Client: The target is the bacterial bleomycin resistance protein: MPSSPLVPELYVSEIGRSRRFYTGVLGFALLYDRPEERFAYLVREGAALMLEQPADPARTWLAGPLEPPYGRGVNLQIAAADLGPLHAAVLAAGAPLLLPLEERWYRRDSLLLGQRQFVVQDPDGYLLRFCQDLGSRPAPDGGG
The starting binder is a nanobody, numbered sequentially along its chain: EVQLVESGGGLVQAGGSLRLSCVASGITVRDYWIAWYRQPPGNERDWVATIFFRTINYADSVKGRFTVSRDNAKNTLYLQMNSLEPEDTATYYCWDWNNDIWGQGTLVTVSS

Predicted starting complex, target first:
């Protein structure tokens, strides 16, 4: 079973809805679940996260009242090898895009480093920032 | 039970404006991912706009001409359509992604 050193657990308002979004729109795979605890462990290209619809107040760890949109102040950056198909699926679903797809090239010494990203909201409002590394290319030579 | 009811459609001249309403029951428009779609005669449904909390997205074909808003007290979404073109002729629907519920639609006809 793959192990990740950091696995966020997202409390969700309805587990079936969230599973449909993450698997059907975002392309996560269900690694395993515990239906009796309304819990799912999801993976995509090495990234992992957990979804849980709270049932037992004694086993629900909240820092305060859980009010929509959930996850205020957090965005989860998730690497993706190719944003093209993922972004197309997000658009086809009409999913809420907080940050539309953008491409940026940043100078680092003699290189320009490229990335694409967008931010989509899940059904409870959690922010998912998908990023694609576009690699590097030579920076323009200033001639001296 | 979740219901969405669209209204405000009609016949309008090209260049004109129209405001559609989508009244919701069984959900709150503030907290739910709701979208406007349209179906031109004889064609598939096309996505028009999405609203969810502070996030609003528009299809390229309507950006700058259409505006989505909501009135939480009336549990109603609005689609303000300006600078209408004959290609905007369609039945307009609102859709609740969570419950997969569509309204009955409201017909918009834009004459040249």
């Amino acid at each position: 079973m793959p192990s990740s050193p950091l696995v966020p657990e997202l409390y969700v308002s309805e587990i079936g809805r969230s599973r449909r979004f993450y698997t059907g729109v975002l392309g996560f795979a269900l690694l395993y679940d515990r239906p009796e605890e309304r819990f799912a462990y999801l993976v995509r290209e090495g990234a992992a996260l957990m979804l849980e619809q709270p049932a037992d107040p004694a086993r629900t760890w909240l820092a305060g009242p859980l009010e929509p949109p959930y996850g205020r102040g957090v965005n989860l950056q998730i690497a993706a090898a190719d944003l093209g198909p993922l972004h197309a699926a997000v658009l086809a679903a009409g999913a809420p895009l907080l940050l539309p797809l953008e491409e940026r090239w940043y100078r680092r010494d003699s290189l320009l480093l490229g990335q694409r990203q967008f931010v989509v909201q899940d059904p409870d409002g959690y922010l998912l920032r998908f990023c694609q590394d576009l690699g590097s290319r030579p920076a323009p030579d200033g001639g001296g | 039970e979740v219901q969405l009811v669209e209204s405000g459609g009609g016949l309008v001249q090209a260049g004109g404006s129209l405001r559609l309403s989508c009244v919701a029951s069984g959900i709150t428009v503030r907290d739910y991912w709701i979208a406007w779609y349209r179906q031109p005669p004889g064609n598939e449904r096309d996505w028009v706009a999405t609203i969810f909390f502070r996030t609003i997205n528009y299809a390229d074909s309507v950006k700058g001409r259409f505006t989505v808003s909501r009135d939480n007290a009336k549990n109603t979404l609005y689609l303000q359509m300006n600078s209408l073109e004959p290609e905007d002729t369609a039945t307009y629907y609102c859709w609740d992604w969570n419950n997969d519920i569509w309204g009955q639609g409201t017909l918009v006809t834009v004459s040249s």

Consultant: All structures and binding effects discussed here are computed predictions, not experimental measurements.

Client: The first trial is F to Y at position 53, in the binder's CDR2, where F packs against target P68 and P69. Does that raise binding?

Consultant: It doesn't; predicted binding is flat. Y53 rests on the same prolines, so the ring probably does the work. Framework Y37 gains a hydrogen bond to the backbone of target A92, without evident benefit. The starting design remains the parent.

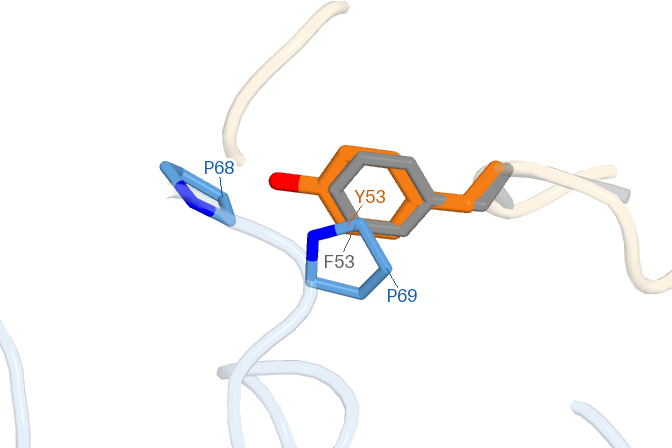
F to Y at position 53 beside target P68 and P69, with the old side chain gray, the new one orange and target residues blue. Each close-up shows one of several predicted models, with close polar atoms joined by dashes; the text follows the consensus of the predictions, so the two can differ.

Client: In CDR1, D31 only grazes target P68. True or false: D to P at position 31 strengthens binding.

Consultant: False; predicted binding gets weaker, and the edit is dropped. P31 makes no steady target contact. Proline restricts the backbone, which may not suit this loop.

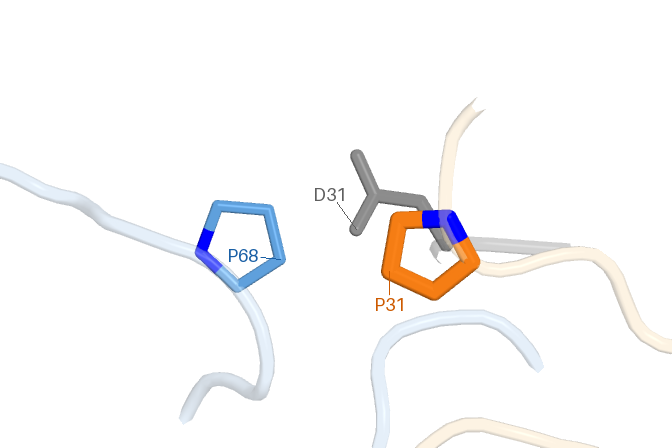
D to P at position 31, near target P68.

Client: What would you anticipate from I to M at position 34, a CDR1 residue with no steady target contact?

Consultant: A predicted improvement, so this becomes the parent. M34 makes no steady contact either, leaving the gain unexplained by the interface. This position usually faces the nanobody's core, so methionine might support the loop better.

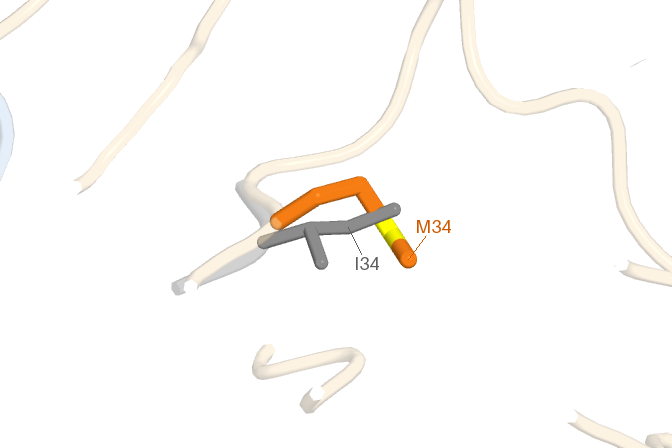
I to M at position 34, with no target residue near enough to draw.

Client: In CDR2, F52 packs against target P96, Q121, P123 and G125. Explain what F to Y at position 52 does.

Consultant: It impairs binding in the model, so the parent stays. Y52 keeps that packing and adds hydrogen bonds to the backbone of target P123, D124 and G125. Those bonds may not repay the cost of burying a hydroxyl in a tight spot.

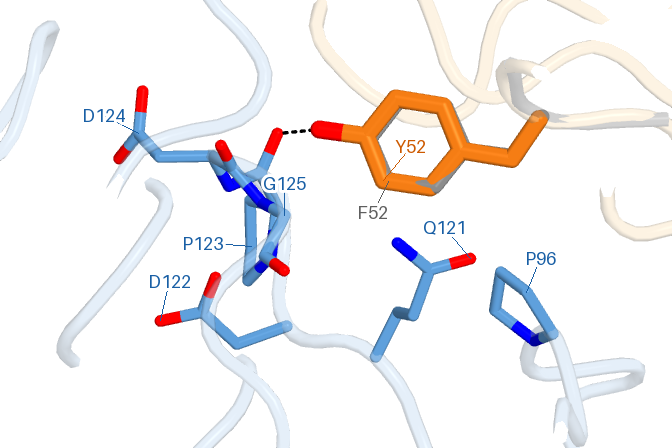
F to Y at position 52, among target P96 and Q121 through G125.

Client: In CDR3, N99 brushes target R17. Say whether N to D at position 99 raises binding.

Consultant: It is predicted to, and the edit is carried forward. D99 forms a salt bridge with R17. Aspartate is nearly the same shape as asparagine, so the likely benefit is its negative charge facing the arginine.

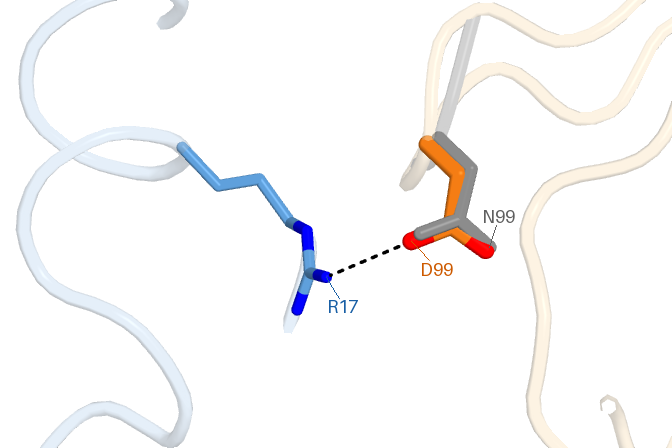
N to D at position 99, beside target R17.

Client: R30 in CDR1 has no lasting contact with the target. True or false: R to S at position 30 strengthens binding.

Consultant: False; computed binding is essentially unchanged. S30 also stays clear of the target, which probably explains why size and charge matter little. The parent keeps R30.

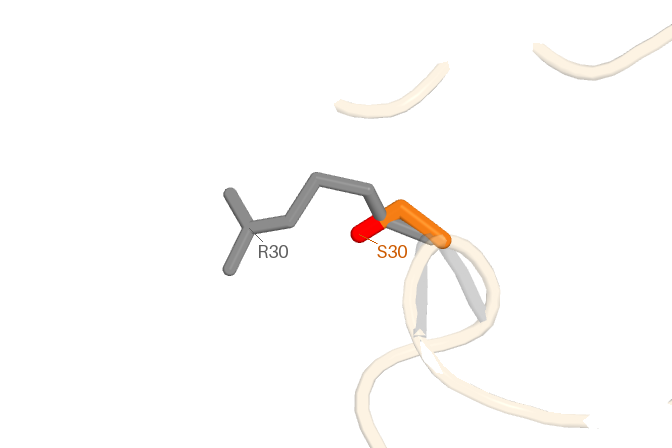
R to S at position 30, with no target residue within drawing range.

Client: N57 in CDR2 packs on target L97 and hydrogen-bonds to its backbone. What do you expect from N to G at position 57?

Consultant: A large predicted decline, so N57 stays. Glycine has no side chain, and both interactions disappear. That suggests the asparagine anchors CDR2 to this target loop.

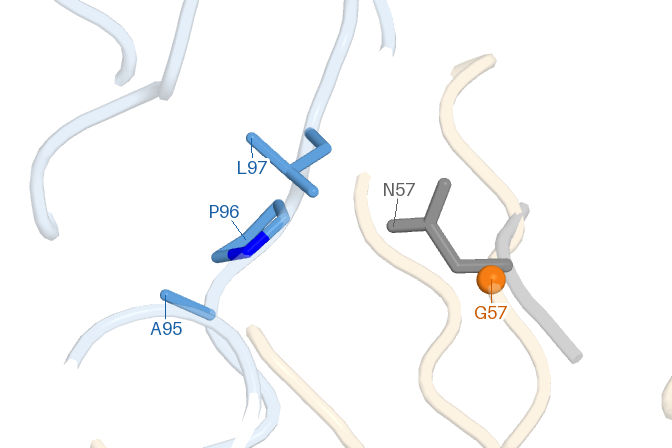
N to G at position 57, near target A95, P96 and L97.

Client: Back to the binder ring that lies on target P68 and P69. What does F to N at position 53 do?

Consultant: It sharply impairs predicted binding and is discarded. N53 retains only P69, and although binder F52 picks up target D124, the D99 salt bridge to R17 is lost. A small polar side chain probably cannot cover the prolines as either aromatic ring does.

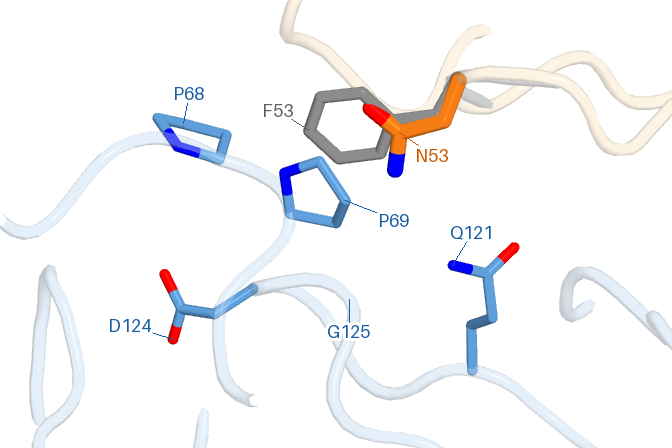
F to N at position 53, with target P68, P69, Q121, D124 and G125.

Client: N98 in CDR3 packs on target R17 and makes backbone hydrogen bonds with R17 and R20. Does N to L at position 98 raise binding?

Consultant: It doesn't; the model has it lowering binding, so the parent stands. L98 packs on R17 and P123 and keeps the bond to R20, but loses the one to R17. A polar residue may better suit these charged neighbors.

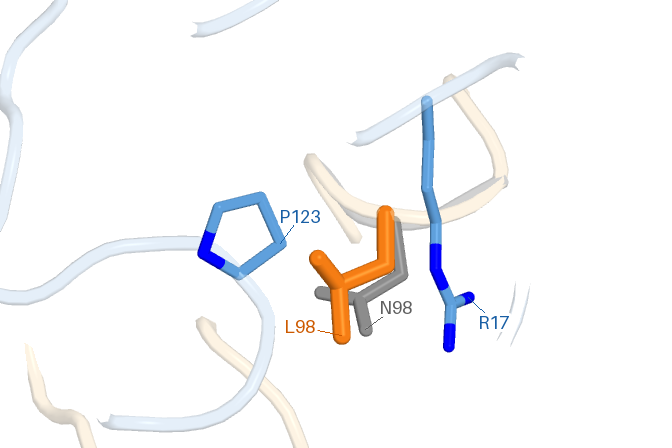
N to L at position 98, beside target R17 and P123.

Client: True or false: F to E at position 52, replacing the ring against target P96, Q121, P123 and G125, strengthens binding.

Consultant: False; predicted binding gets much weaker, and the edit is set aside. No reliable bound arrangement emerges, so I can't describe new contacts. Burying a charge against prolines, close to the target's acidic D122 and D124, is plausibly costly.

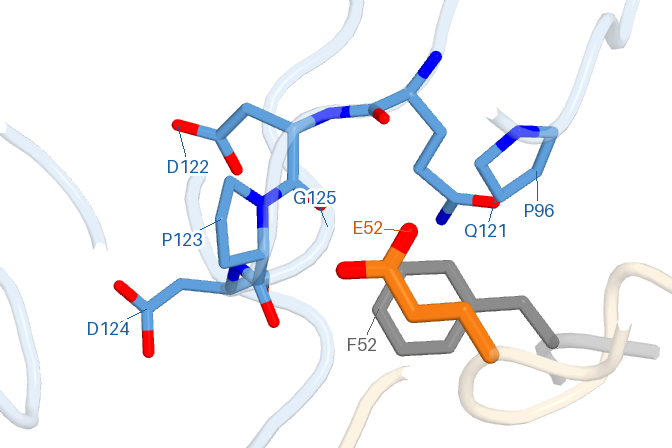
F to E at position 52, with target P96 and Q121 through G125.

Client: What would you anticipate from N to Q at position 57, where N packs on target L97 and bonds to its backbone?

Consultant: A steep decline in computed binding, so N57 is retained. Q57 makes the same packing and hydrogen bond, so the contacts don't explain it. Perhaps the longer side chain fits only with strain.

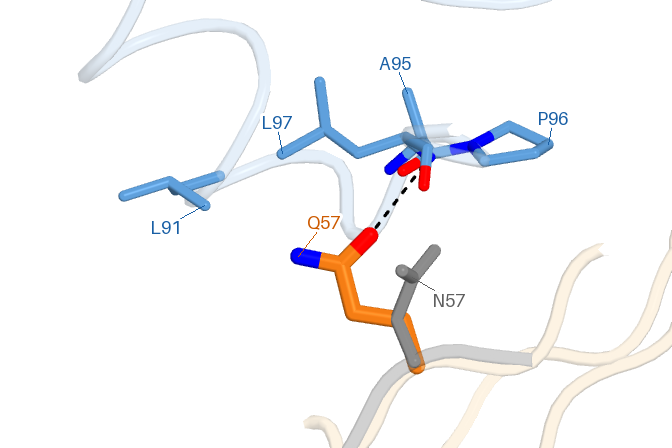
N to Q at position 57, near target L91, A95, P96 and L97.

Client: Explain what F to L at position 52 does, given F's packing against target P96, Q121, P123 and G125.

Consultant: It enhances predicted binding and gives a new parent. L52 keeps P96, Q121 and P123 but releases G125. Binder F53 now reaches target D124 and G125, while W33 loses contact with G94. A smaller side chain that is still hydrophobic may fill the site while letting the neighboring ring settle in.

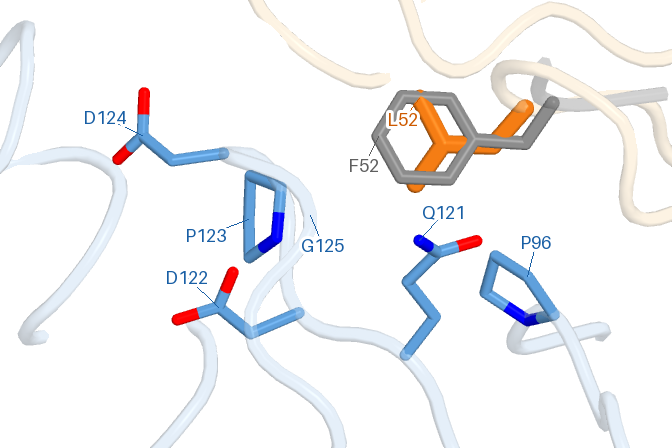
F to L at position 52, among target P96 and Q121 through G125.

Client: W33 in CDR1 lies against target F21, A95 and P96. Say whether W to V at position 33 raises binding.

Consultant: It doesn't; predicted binding falls greatly, and W33 stays. The model cannot place this variant on the target with confidence. Valine is probably too small to span the hydrophobic patch that tryptophan covers.

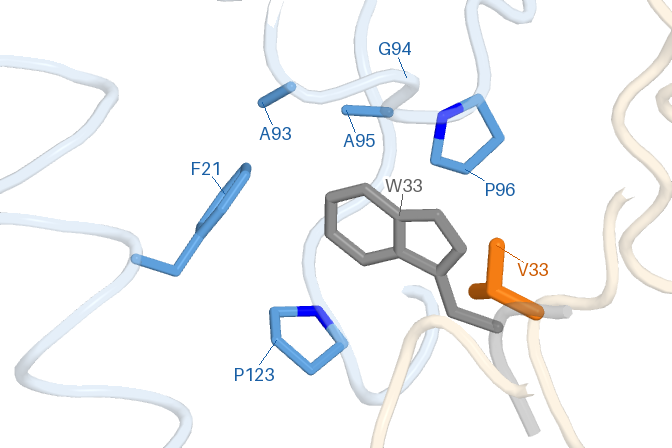
W to V at position 33, with target F21, A93 through P96, and P123.

Client: Binder N98 still packs on target R17, with backbone bonds to R17 and R20. True or false: N to D at position 98 strengthens binding.

Consultant: False; modelled binding is about the same, and the parent is unchanged. D98 keeps the R17 packing and R20 bond and forms a salt bridge with R17, but D99 loses its own. Binder W33 regains target G94, and W97 loses a backbone bond to R20. The second acid seems to trade one salt bridge for another.

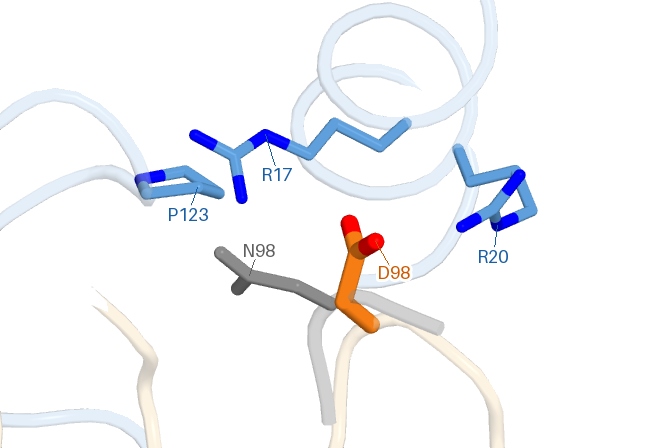
N to D at position 98, beside target R17, R20 and P123.

Client: L52 packs against target P96, Q121 and P123. What outcome do you expect from L to G at position 52?

Consultant: A large predicted decline, so L52 stays. G52 only skims P96 and Q121. Binder W33 picks up P123 and F53 picks up Q121, but T55 loses its hydrogen bond to Q121, and W97 loses its R17 packing and R20 backbone bond. Emptying this site appears to unsettle the wider interface.

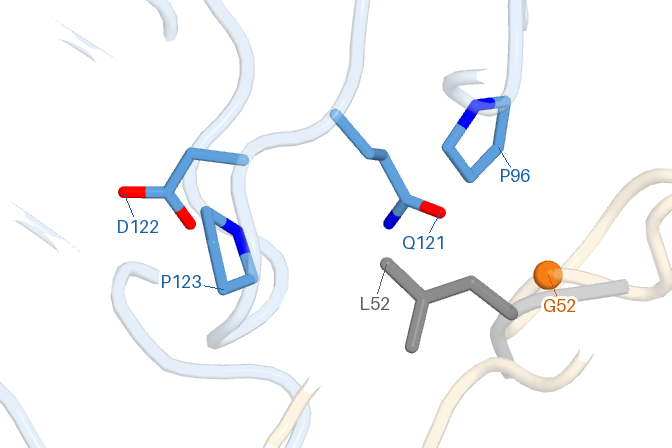
L to G at position 52, near target P96, Q121, D122 and P123.

Client: In the current parent, D31 packs on target P68. What does D to S at position 31 do?

Consultant: It leaves predicted binding essentially unchanged and isn't adopted. S31 lightly touches P68 and P123. The acid therefore seems dispensable, which fits the idea that proline's problem here is backbone shape.

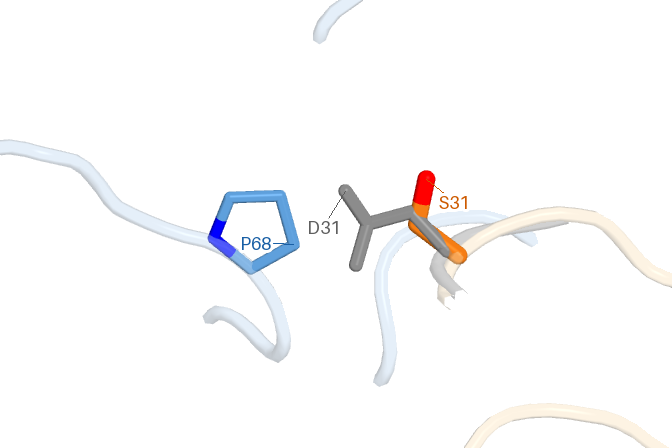
D to S at position 31, near target P68.

Client: Does W to I at position 33 raise binding? The tryptophan covers target F21, A95 and P96.

Consultant: It doesn't; computed binding drops sharply, and the parent is kept. I33 packs on P96 and P123 but misses F21 and A95, and binder W97 loses its contacts with R17 and R20. As with valine, being hydrophobic seems insufficient without the broad ring.

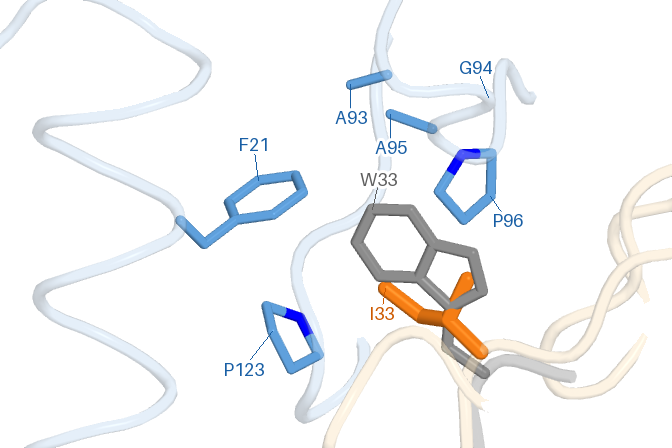
W to I at position 33, with target F21, A93 through P96, and P123.

Client: Which design comes out best overall?

Consultant: The one carrying I to M at position 34, N to D at position 99 and F to L at position 52. It is predicted to bind far better than the start, with a confidently modelled interface.
Its sequence is: EVQLVESGGGLVQAGGSLRLSCVASGITVRDYWMAWYRQPPGNERDWVATILFRTINYADSVKGRFTVSRDNAKNTLYLQMNSLEPEDTATYYCWDWNDDIWGQGTLVTVSS

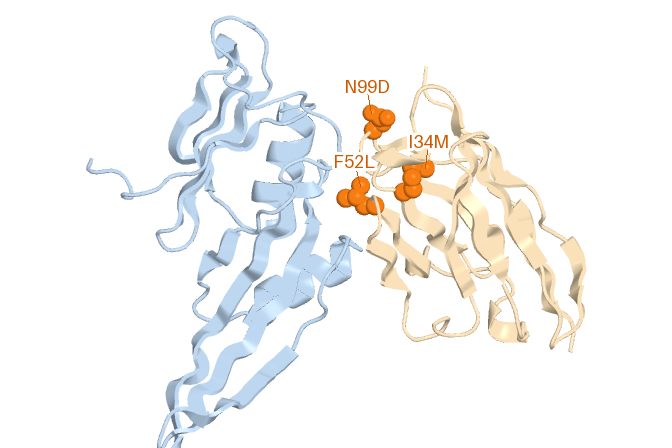
The final complex, with the target pale blue, the binder pale orange and side chains that differ from the start as orange spheres.

Client: What does this target want from a binder?

Consultant: The predictions favor hydrophobic cover for a proline-rich surface, with polar anchors alongside. On the binder, that means tryptophan at 33 over target F21, A95 and P96, leucine at 52 against P96, Q121 and P123, and an aromatic ring at 53 on P68 and P69. They also favor asparagine at 57 for the target's L97 backbone, a polar residue at 98, aspartate at 99 facing R17, and methionine at 34 away from the interface. Binder W47, T50, T55 and W97 make contacts too, but no trial tests them.

The predictions argue against shrinking W33, putting a hydroxyl, an acid or a gap at 52, losing the ring at 53, and removing or lengthening the side chain at 57. Proline at 31 and leucine at 98 are also disfavored, and a second acid beside D99 brings no predicted gain.